Interviewer: What surface does the binder cover?

Designer: A mostly helical face of a DUF2535 family protein from Bacillaceae, where exposed hydrophobic side chains lie among arginines and lysines. Every structure and effect on binding here is a computational judgment from a model of the interface, with nothing measured.

Interviewer: The target sequence is: MLTKTIEFKSKYGRKVKISEVPVLKKDSPLYLRVNLRLHQFITKVMNHNEPKTIFSFREHLKRTTKWSEYEEIYQSEELKNNA

The starting antibody Fv is: VH: EVQLQQSGPELVQPGASVKISCKTSGYTLTDDFYHWVKQSHGKSLEWIGGIGELFDFLSYKQSFKDKATLTVDKSSSTAYMELNSLTSEDSAVYYCATGFLEYWGQGTLVTVSA VL: DILLTQSPAILSVSPGERVSFSCRASQSVGNDLHWFQQRINGSPRLLIEYATTLQSGIPSRFSGSGSGTDFTLTINSVESEDIADYYCQQDDSLPLTFGSGTKLEIK

Backbone model:
């Protein structure tokens, strides 16, 4: 499974992490849609005033999208990585 | 608070080009990801495209691919949209907005006179 | 492109009445349906994201429901400041699309 973690400081000074961000090639059919949703999620995390410092992008997609379209990205990458 | 300030209204002749600016203040991380929206007289809202360099995003609605060019100047927190080869059908209010359409500019009226 | 059909085109109601705005998508958009208000001479204002989540600062008389293809925005007791055009918008698929809008008039 090819995912990455993004780190940044929120506007409240907390060091925060977004985990399970998929690493996609530019010709992936979901490349632009994932990048748009990542930007949206980072914006919400940046403005969030909670003590929580780790946020899952995978769980965000589950909650906010047609998960069946995104679930395949994570399942395919997990199967490849088990080889 | 995020504010998006657009350049002023444009009155232009057919065939000309215009370049609309959208300057973001109040927050820097989201100021390099912009959507542009056309609102024709009457009320239709139509997405033109979006640009975000941090997230490698550049996409246009197909009907605007040859009409609009989107750029961002990160050093000035300013997004730009250039409209070329203007016709009367391009007369509209044009909005910029942040990447999830939460914050909008005030709009720029473009009028293409005969 | 995903077509969003809003109905009716015009709603005319008295203050205090409950009103509902309909948005139908030409294909499923899951929960990726958002509602905007636009007052005369104003910019669009986000009211509800992800079909049901009320934005900070939006009065609780606004609510959203639905998923997939059929969505509803409801104002449970209309106030005079609610005179505006209302749009649904999807970001499930590119290009992003907006509905044709419903105008709310108060009488």
């Amino acid at each position: 499974m090819l995912t990455k973690t993004i780190e940044f400081k929120s506007k409240y000074g907390r060091k925060v992490k977004i985990s399970e961000v998929p690493v996609l090639k530019k010709d992936s059919p979901l490349y632009l849609r994932v990048n748009l949703r990542l930007h949206q999620f980072i914006t919400k995390v940046m403005n969030h005033n909670e003590p929580k410092t780790i946020f899952s992008f995978r769980e965000h997609l589950k909650r906010t999208t047609k998960w069946s379209e995104y679930e395949e990205i994570y399942q395919s990458e997990e199967l490849k990585n088990n080889a | 608070e995020v504010q998006l300030q657009q350049s002023g209204p444009e009155l232009v002749q057919p065939g000309a080009s215009v370049k609309i600016s959208c300057k973001t203040s109040g927050y820097t991380l989201t100021d390099d990801f912009y959507h542009w929206v056309k609102q024709s007289h009457g009320k239709s809202l139509e997405w033109i495209g979006g640009i975000g360099e941090l997230f490698d995003f550049l996409s246009y609605k197909q009907s605007f691919k040859d009409k609009a060019t989107l750029t961002v100047d990160k050093s000035s927190s300013t997004a730009y949209m250039e409209l070329n080869s203007l016709t009367s059908e391009d007369s509209a209010v044009y909005y910029c907005a942040t990447g999830f359409l939460e914050y909008w500019g005030q709009g720029t009226l473009v009028t293409v006179s005969a | 492109d995903i077509l969003l059909t809003q109905s009716p085109a015009i709603l005319s109601v008295s203050p205090g009445e409950r009103v509902s705005f309909s948005c139908r998508a030409s294909q499923s958009v899951g929960n990726d349906l958002h509602w905007f208000q636009q007052r005369i001479n104003g910019s669009p204002r986000l009211l509800i994201e992800y079909a049901t989540t009320l934005q900070s600062g939006i009065p609780s008389r606004f609510s959203g429901s639905g998923s997939g293809t059929d969505f509803t925005l409801t104002i449970n007791s209309v106030e005079s400041e609610d005179i505006a055009d209302y749009y649904c918008q999807q970001d499930d698929s590119l290009p992003l699309t907006f509905g044709s809008g419903t105008k709310l008039e108060i009488k």

Numbering is sequential along each chain, and antibody residues are marked HC (heavy) or LC (light). What happens with HC Asp31 to Leu and HC Gly52 to Thr?

Designer: Neither original residue has a steady target contact. Predicted binding is greatly reduced, and the model cannot place the antibody reliably. Threonine may crowd a loop that needs glycine, but either swap could be responsible.

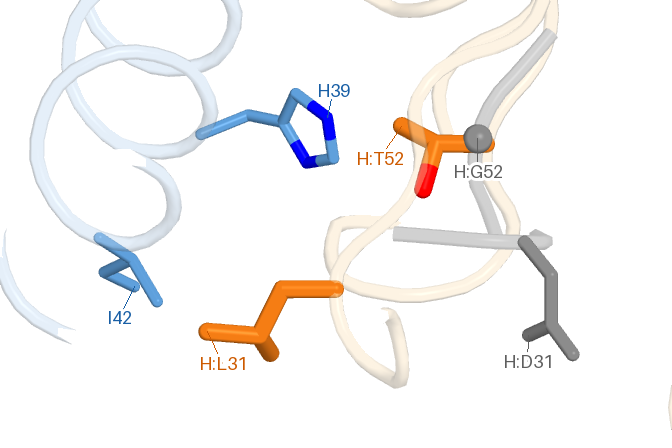
HC Asp31 to Leu and Gly52 to Thr overlaid on the earlier pose near His39 and Ile42, with old side chains gray, new ones orange and target residues blue. Each close-up shows one of several predicted models, with close polar atoms joined by dashes; some don't hold up in repeat predictions, and the text doesn't count them.

Interviewer: And HC Gly52 to Thr with LC Asp32 to Leu?

Designer: LC Asp32, in CDR-L1, forms a salt bridge with target Arg37. The pair scores below the start, again without a dependable pose. Suspicion falls on the shared threonine, though it is never tested alone.

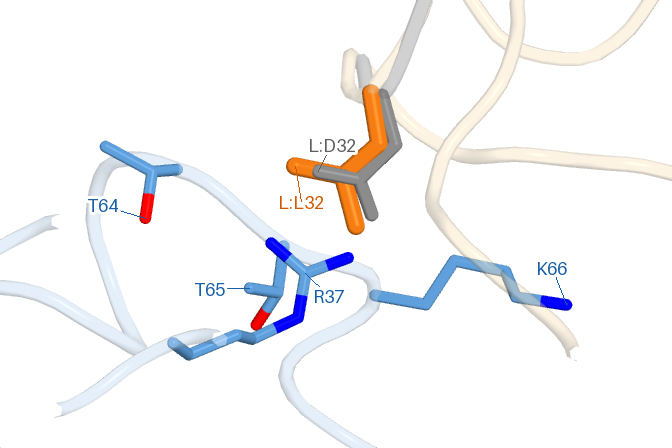
LC Asp32 to Leu overlaid on the earlier pose near Arg37 and Thr65.

Interviewer: What about HC Phe55 to Leu and LC Asp92 to Asn?

Designer: The phenylalanine, in CDR-H2, lies against target Asn35, Leu38, His39 and Ile42, while the aspartate pairs with Arg33 and Lys66. This is expected to be a much weaker binder. Its placement is uncertain, but neutral asparagine cannot form those salt bridges, which may matter.

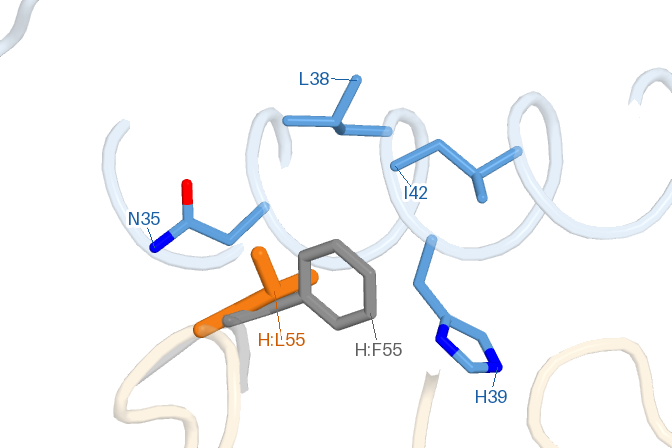
HC Phe55 to Leu overlaid on the earlier pose near Leu38, His39 and Ile42.

Interviewer: Take HC Glu53 to Thr, HC Phe55 to Leu and LC Asp32 to Glu.

Designer: HC Glu53 has no steady contact, and the other two sit on the His39 patch and Arg37, as before. Predicted binding is improved, making this the working design. HC Thr53 grazes His39, HC Leu55 rests on Leu38 and His39, and the longer LC Glu32 keeps the salt bridge while reaching Thr64 and Thr65. That reach may help. Leucine is evidently tolerable at HC 55, pointing to LC Asn92 in the previous trial.

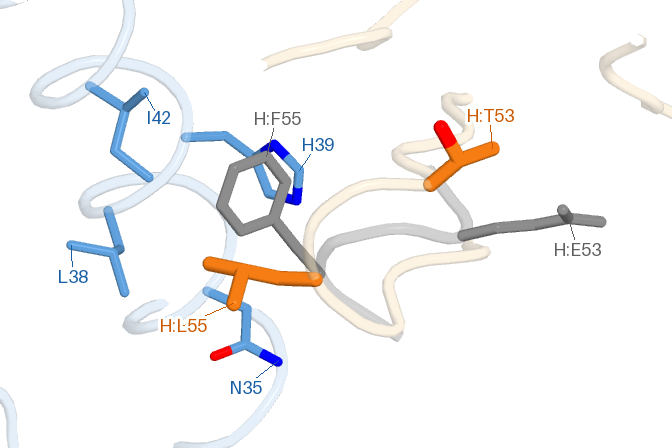
HC Phe55 to Leu and Glu53 to Thr beside Leu38 and His39.

Interviewer: Then HC Thr30 to Asp and LC Glu32 to Leu?

Designer: The threonine touches target Met46, and the glutamate holds Arg37. The variant is expected to be a stronger binder, and both swaps are kept. HC Asp30 skims Thr43, HC Leu29 regains a contact with Met46, and LC Leu32 lies against Arg37 and Thr65. Arginine's hydrocarbon stem can accept a hydrophobic neighbor, so a charge seems unnecessary here.

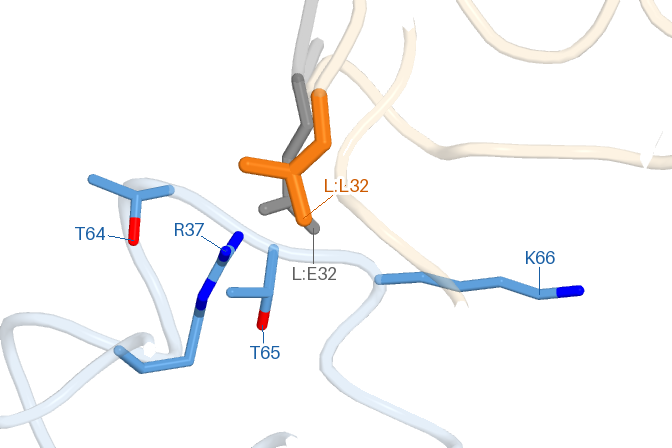
LC Glu32 to Leu beside Arg37 and Thr65.

Interviewer: How do LC Gly30 to Asp and LC Tyr50 to Glu fare?

Designer: The glycine brushes target Lys66, and the tyrosine covers Thr64. They score far below the working design. LC Asp30 hydrogen-bonds to the Lys66 backbone, but LC Glu50 only grazes Lys44. Losing the ring over Thr64 is a plausible cost.

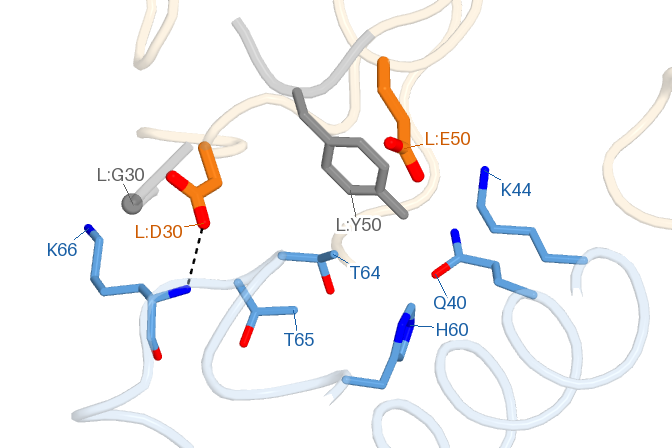
LC Tyr50 to Glu and Gly30 to Asp near Lys44, Thr64 and Lys66.

Interviewer: HC Ser59 to Asn with LC Ser28 to Ile?

Designer: The first serine lightly touches target Leu32, and the second rests on Lys66. The pair is predicted to be very harmful. Both contacts persist, so they don't explain it, although HC Asp56 loses its bonds to Lys26 and Tyr31.

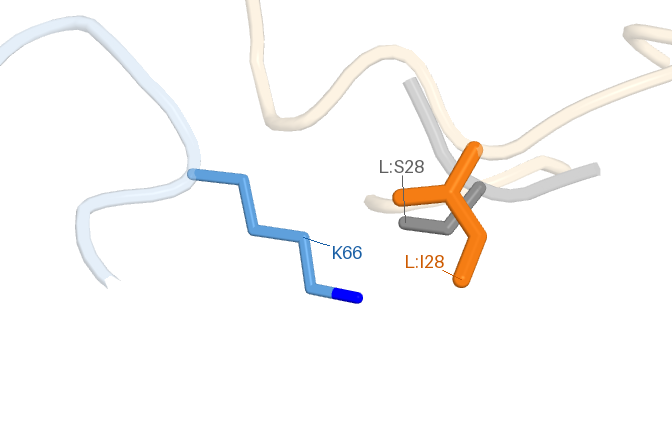
LC Ser28 to Ile beside Lys66.

Interviewer: Consider LC Leu32 to Gly, LC Tyr50 to Phe and LC Asp91 to Met.

Designer: The leucine contacts target Arg37 and Thr65, the tyrosine contacts Thr64, and the aspartate, in CDR-L3, bonds to Arg37 and Gln40. Predicted binding is sharply reduced. LC Phe50 still covers Thr64, but glycine has no steady contact and methionine merely leans on Gln40. Abandoning Arg37 at both positions is the likely problem.

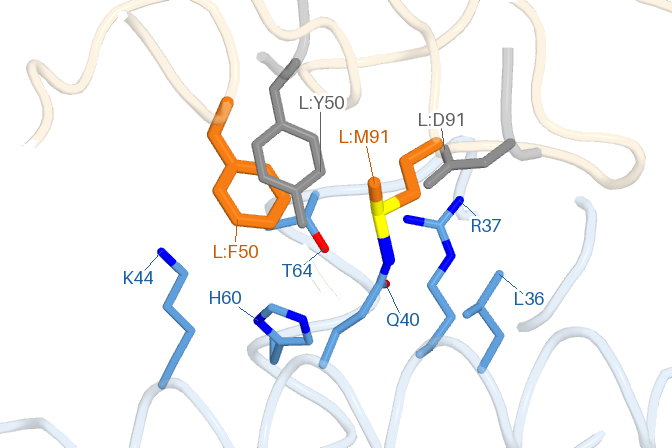
LC Asp91 to Met and Tyr50 to Phe near Arg37, Gln40 and Thr64.

Interviewer: What of HC Phe33 to Ser, LC Asn31 to Met and LC Ser93 to Glu?

Designer: The phenylalanine, in CDR-H1, sits against target Leu36 and His39. The asparagine skims Arg63, Thr64 and Thr65, and the serine skims Arg33. The result is expected to be a far weaker binder. All three replacements make only glancing contact, and uncovering hydrophobic Leu36 by removing the ring probably costs most.

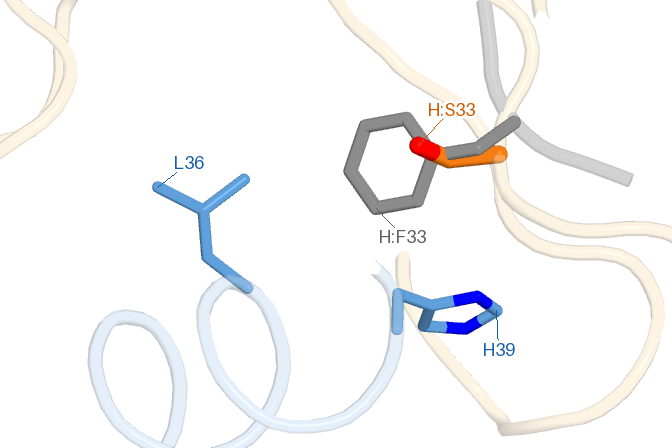
HC Phe33 to Ser beside Leu36 and His39.

Interviewer: And HC Thr28 to Ser with LC Asn31 to Gly?

Designer: The threonine has no steady contact, and the asparagine has only those light ones. The pair is predicted to be helpful and joins the working design. HC Ser28 stays uninvolved, while LC Gly31 makes a backbone-to-backbone hydrogen bond with target Thr64. The loop may settle closer, though the swaps aren't separated.

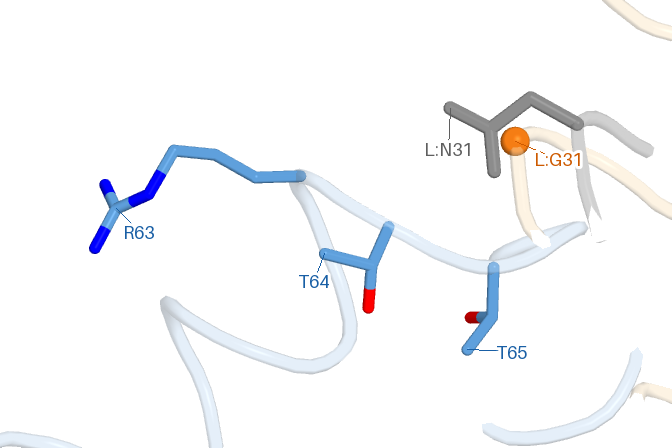
LC Asn31 to Gly beside Arg63, Thr64 and Thr65.

Interviewer: How about HC Leu55 to Glu, LC Tyr50 to Asn and LC Leu96 to Ala?

Designer: HC Leu55 contacts target Asn35, Leu38 and His39, the tyrosine covers Thr64, and LC Leu96 grazes Leu36. Predicted binding is reduced. The glutamate keeps its neighbors and adds a salt bridge with Lys4, but asparagine hardly reaches Thr64 and alanine loses touch. The lost packing may outweigh the new charge pair.

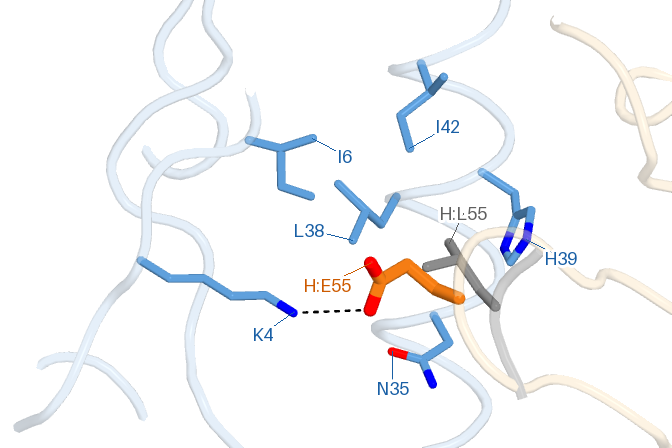
HC Leu55 to Glu near Lys4, Asn35, Leu38 and His39.

Interviewer: HC Leu54 to Asp and LC Leu32 to Tyr?

Designer: The first leucine just reaches target His39, and the second nestles against Arg37, Thr64 and Thr65. The variant scores far below the working design, with no trustworthy pose. Tyrosine may be too bulky there, or the new charge may unsettle CDR-H2.

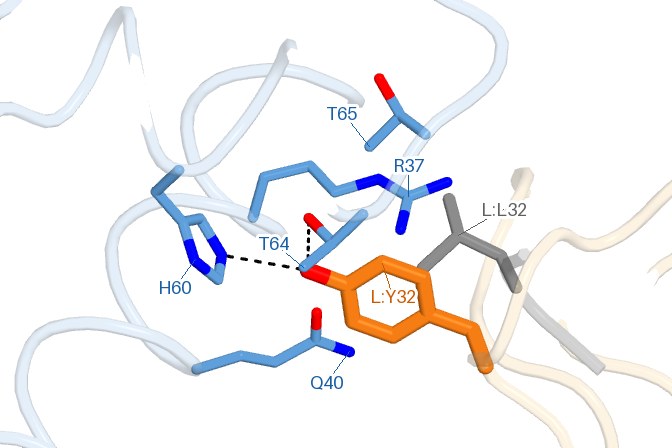
LC Leu32 to Tyr near Arg37, Thr64 and Thr65.

Interviewer: What comes of HC Asp56 to Ser and HC Phe57 to Met?

Designer: The aspartate pairs with target Lys26 and hydrogen-bonds to Tyr31 and Asn35, while the phenylalanine rests on Leu32. Together the swaps are predicted to be very harmful. Methionine touches Leu32, Asn35 and Leu36, but serine holds nothing steadily, so the lost polar network is the likelier cause.

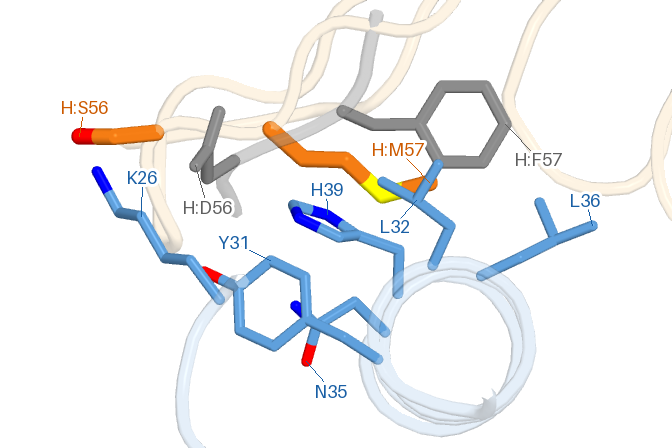
HC Phe57 to Met and Asp56 to Ser near Lys26, Tyr31 and Leu32.

Interviewer: And HC Leu29 to Phe with LC Gly31 to Leu?

Designer: The leucine lies on target Ile42 and Met46, and the glycine bonds to Thr64. Predicted binding is essentially unchanged, so the working design stays. Phenylalanine adds Thr43, and LC Leu31 keeps the backbone bond, which therefore doesn't seem to require glycine.

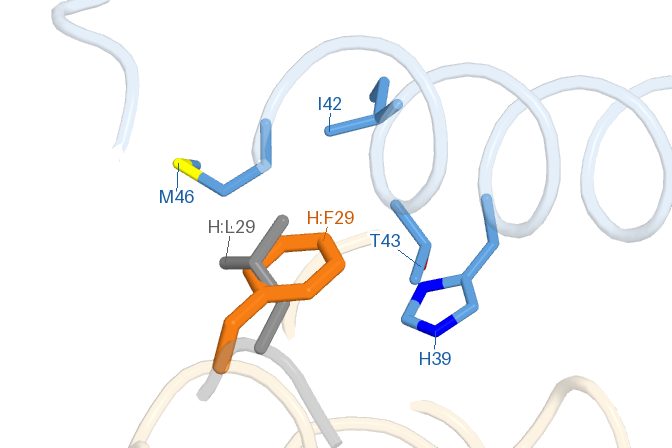
HC Leu29 to Phe beside Ile42, Thr43 and Met46.

Interviewer: What about HC Asp56 to Glu and LC Leu32 to Val?

Designer: The aspartate holds target Lys26, Tyr31 and Asn35, and the leucine spans Arg37, Thr64 and Thr65. This is expected to be a weaker binder. Glutamate preserves its network, whereas valine retains only Thr65, suggesting it is too short.

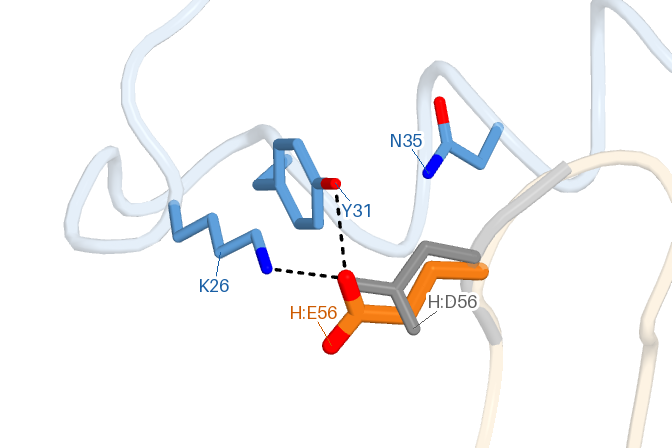
HC Asp56 to Glu beside Lys26, Tyr31 and Asn35.

Interviewer: LC Leu32 to Ser with LC Leu94 to Asn?

Designer: The first leucine fills that spot beside Arg37, and the second meets target Leu32. Predicted binding is greatly reduced, and the pose is unreliable. Small polar side chains probably cannot replace these hydrophobic contacts.

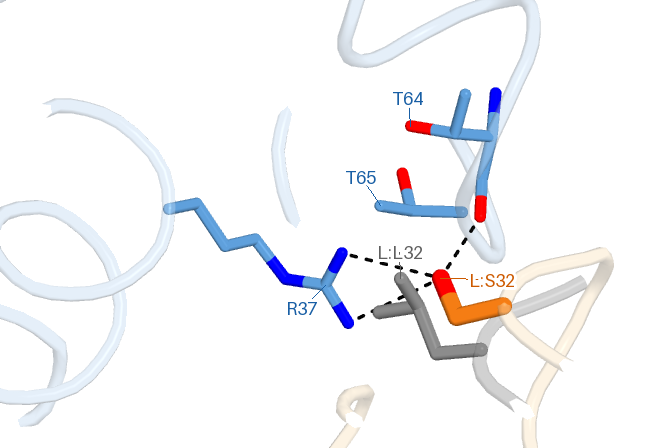
LC Leu32 to Ser near Arg37, Thr64 and Thr65.

Interviewer: How do HC Asp32 to Phe and HC Phe57 to Asn compare?

Designer: The aspartate brushes target His39, and the phenylalanine covers target Leu32. The pair scores far below the working design, and the model finds no convincing placement. Lost hydrophobic cover or crowding by the new ring could explain it.

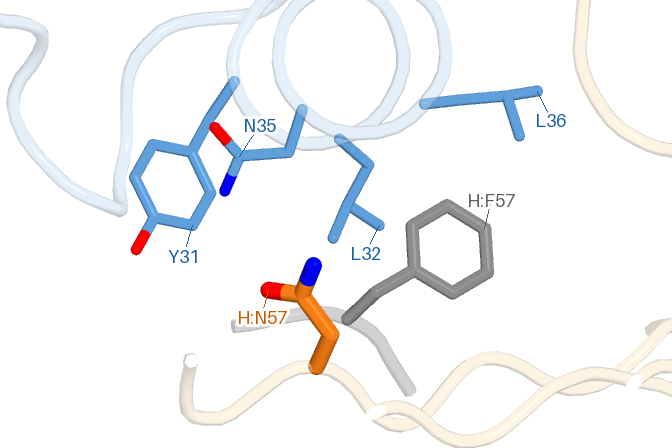
HC Phe57 to Asn overlaid on the earlier pose near Tyr31, Leu32 and Leu36.

Interviewer: And HC Asp32 to Asn with LC Ser93 to Tyr?

Designer: They lightly touch target His39 and Arg33, respectively. The pair is predicted to be harmless but no real gain, and isn't kept. Asparagine still grazes His39, while tyrosine lies along Arg33 and hydrogen-bonds to Glu69. Added contacts need not improve a prediction.

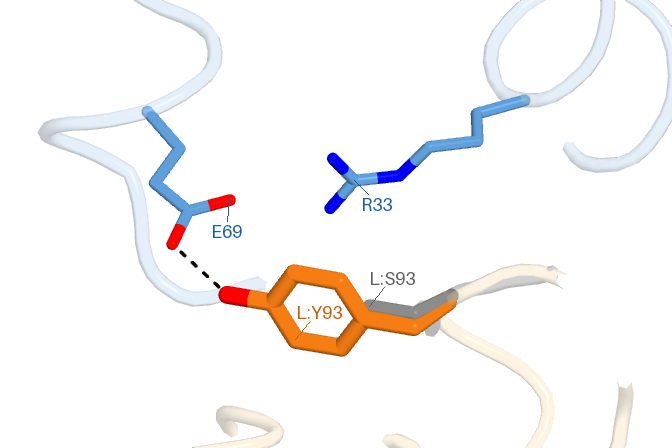
LC Ser93 to Tyr beside Arg33 and Glu69.

Interviewer: Which design comes out best?

Designer: The working design, with HC Ser28, Asp30, Thr53 and Leu55, plus LC Gly31 and Leu32. It is expected to be a much stronger binder than the start, and its interface is confidently modelled.

Its sequence is: VH: EVQLQQSGPELVQPGASVKISCKTSGYSLDDDFYHWVKQSHGKSLEWIGGIGTLLDFLSYKQSFKDKATLTVDKSSSTAYMELNSLTSEDSAVYYCATGFLEYWGQGTLVTVSA VL: DILLTQSPAILSVSPGERVSFSCRASQSVGGLLHWFQQRINGSPRLLIEYATTLQSGIPSRFSGSGSGTDFTLTINSVESEDIADYYCQQDDSLPLTFGSGTKLEIK

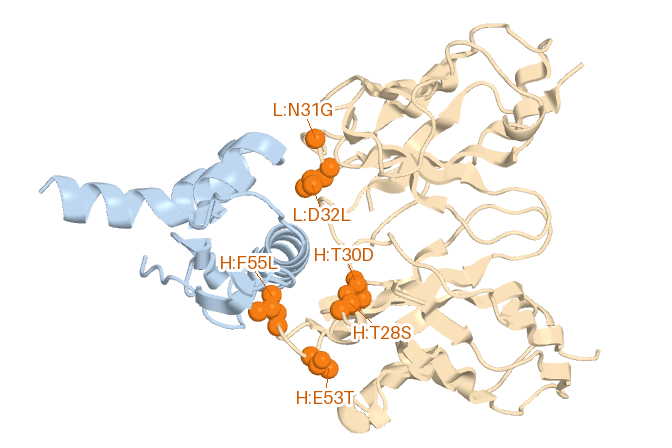
The final complex, with the target pale blue, the binder pale orange and side chains that differ from the start as orange spheres.

Interviewer: So what does this target want?

Designer: With swaps always grouped, individual roles remain inferences. The predictions favor hydrophobic cover along the helix: HC Phe57 and LC Leu94 on target Leu32, HC Phe33 on Leu36 and His39, HC Leu55 on Leu38, and leucine or phenylalanine at HC 29 on Ile42 and Met46. They favor acids at HC 56, LC 91 and LC 92, facing Lys26, Arg37 and Arg33. Two contacts go untested: LC Glu49 with Lys44, and HC Phe100 with Gln40 and Lys44.

Around target Thr64, they favor a ring at LC 50, a backbone bond from LC 31 and leucine at LC 32. They disfavor designs that remove those acids, trade the hydrophobic anchors for small polar residues, put glycine, serine, valine or tyrosine at LC 32, or replace HC Gly52 with threonine.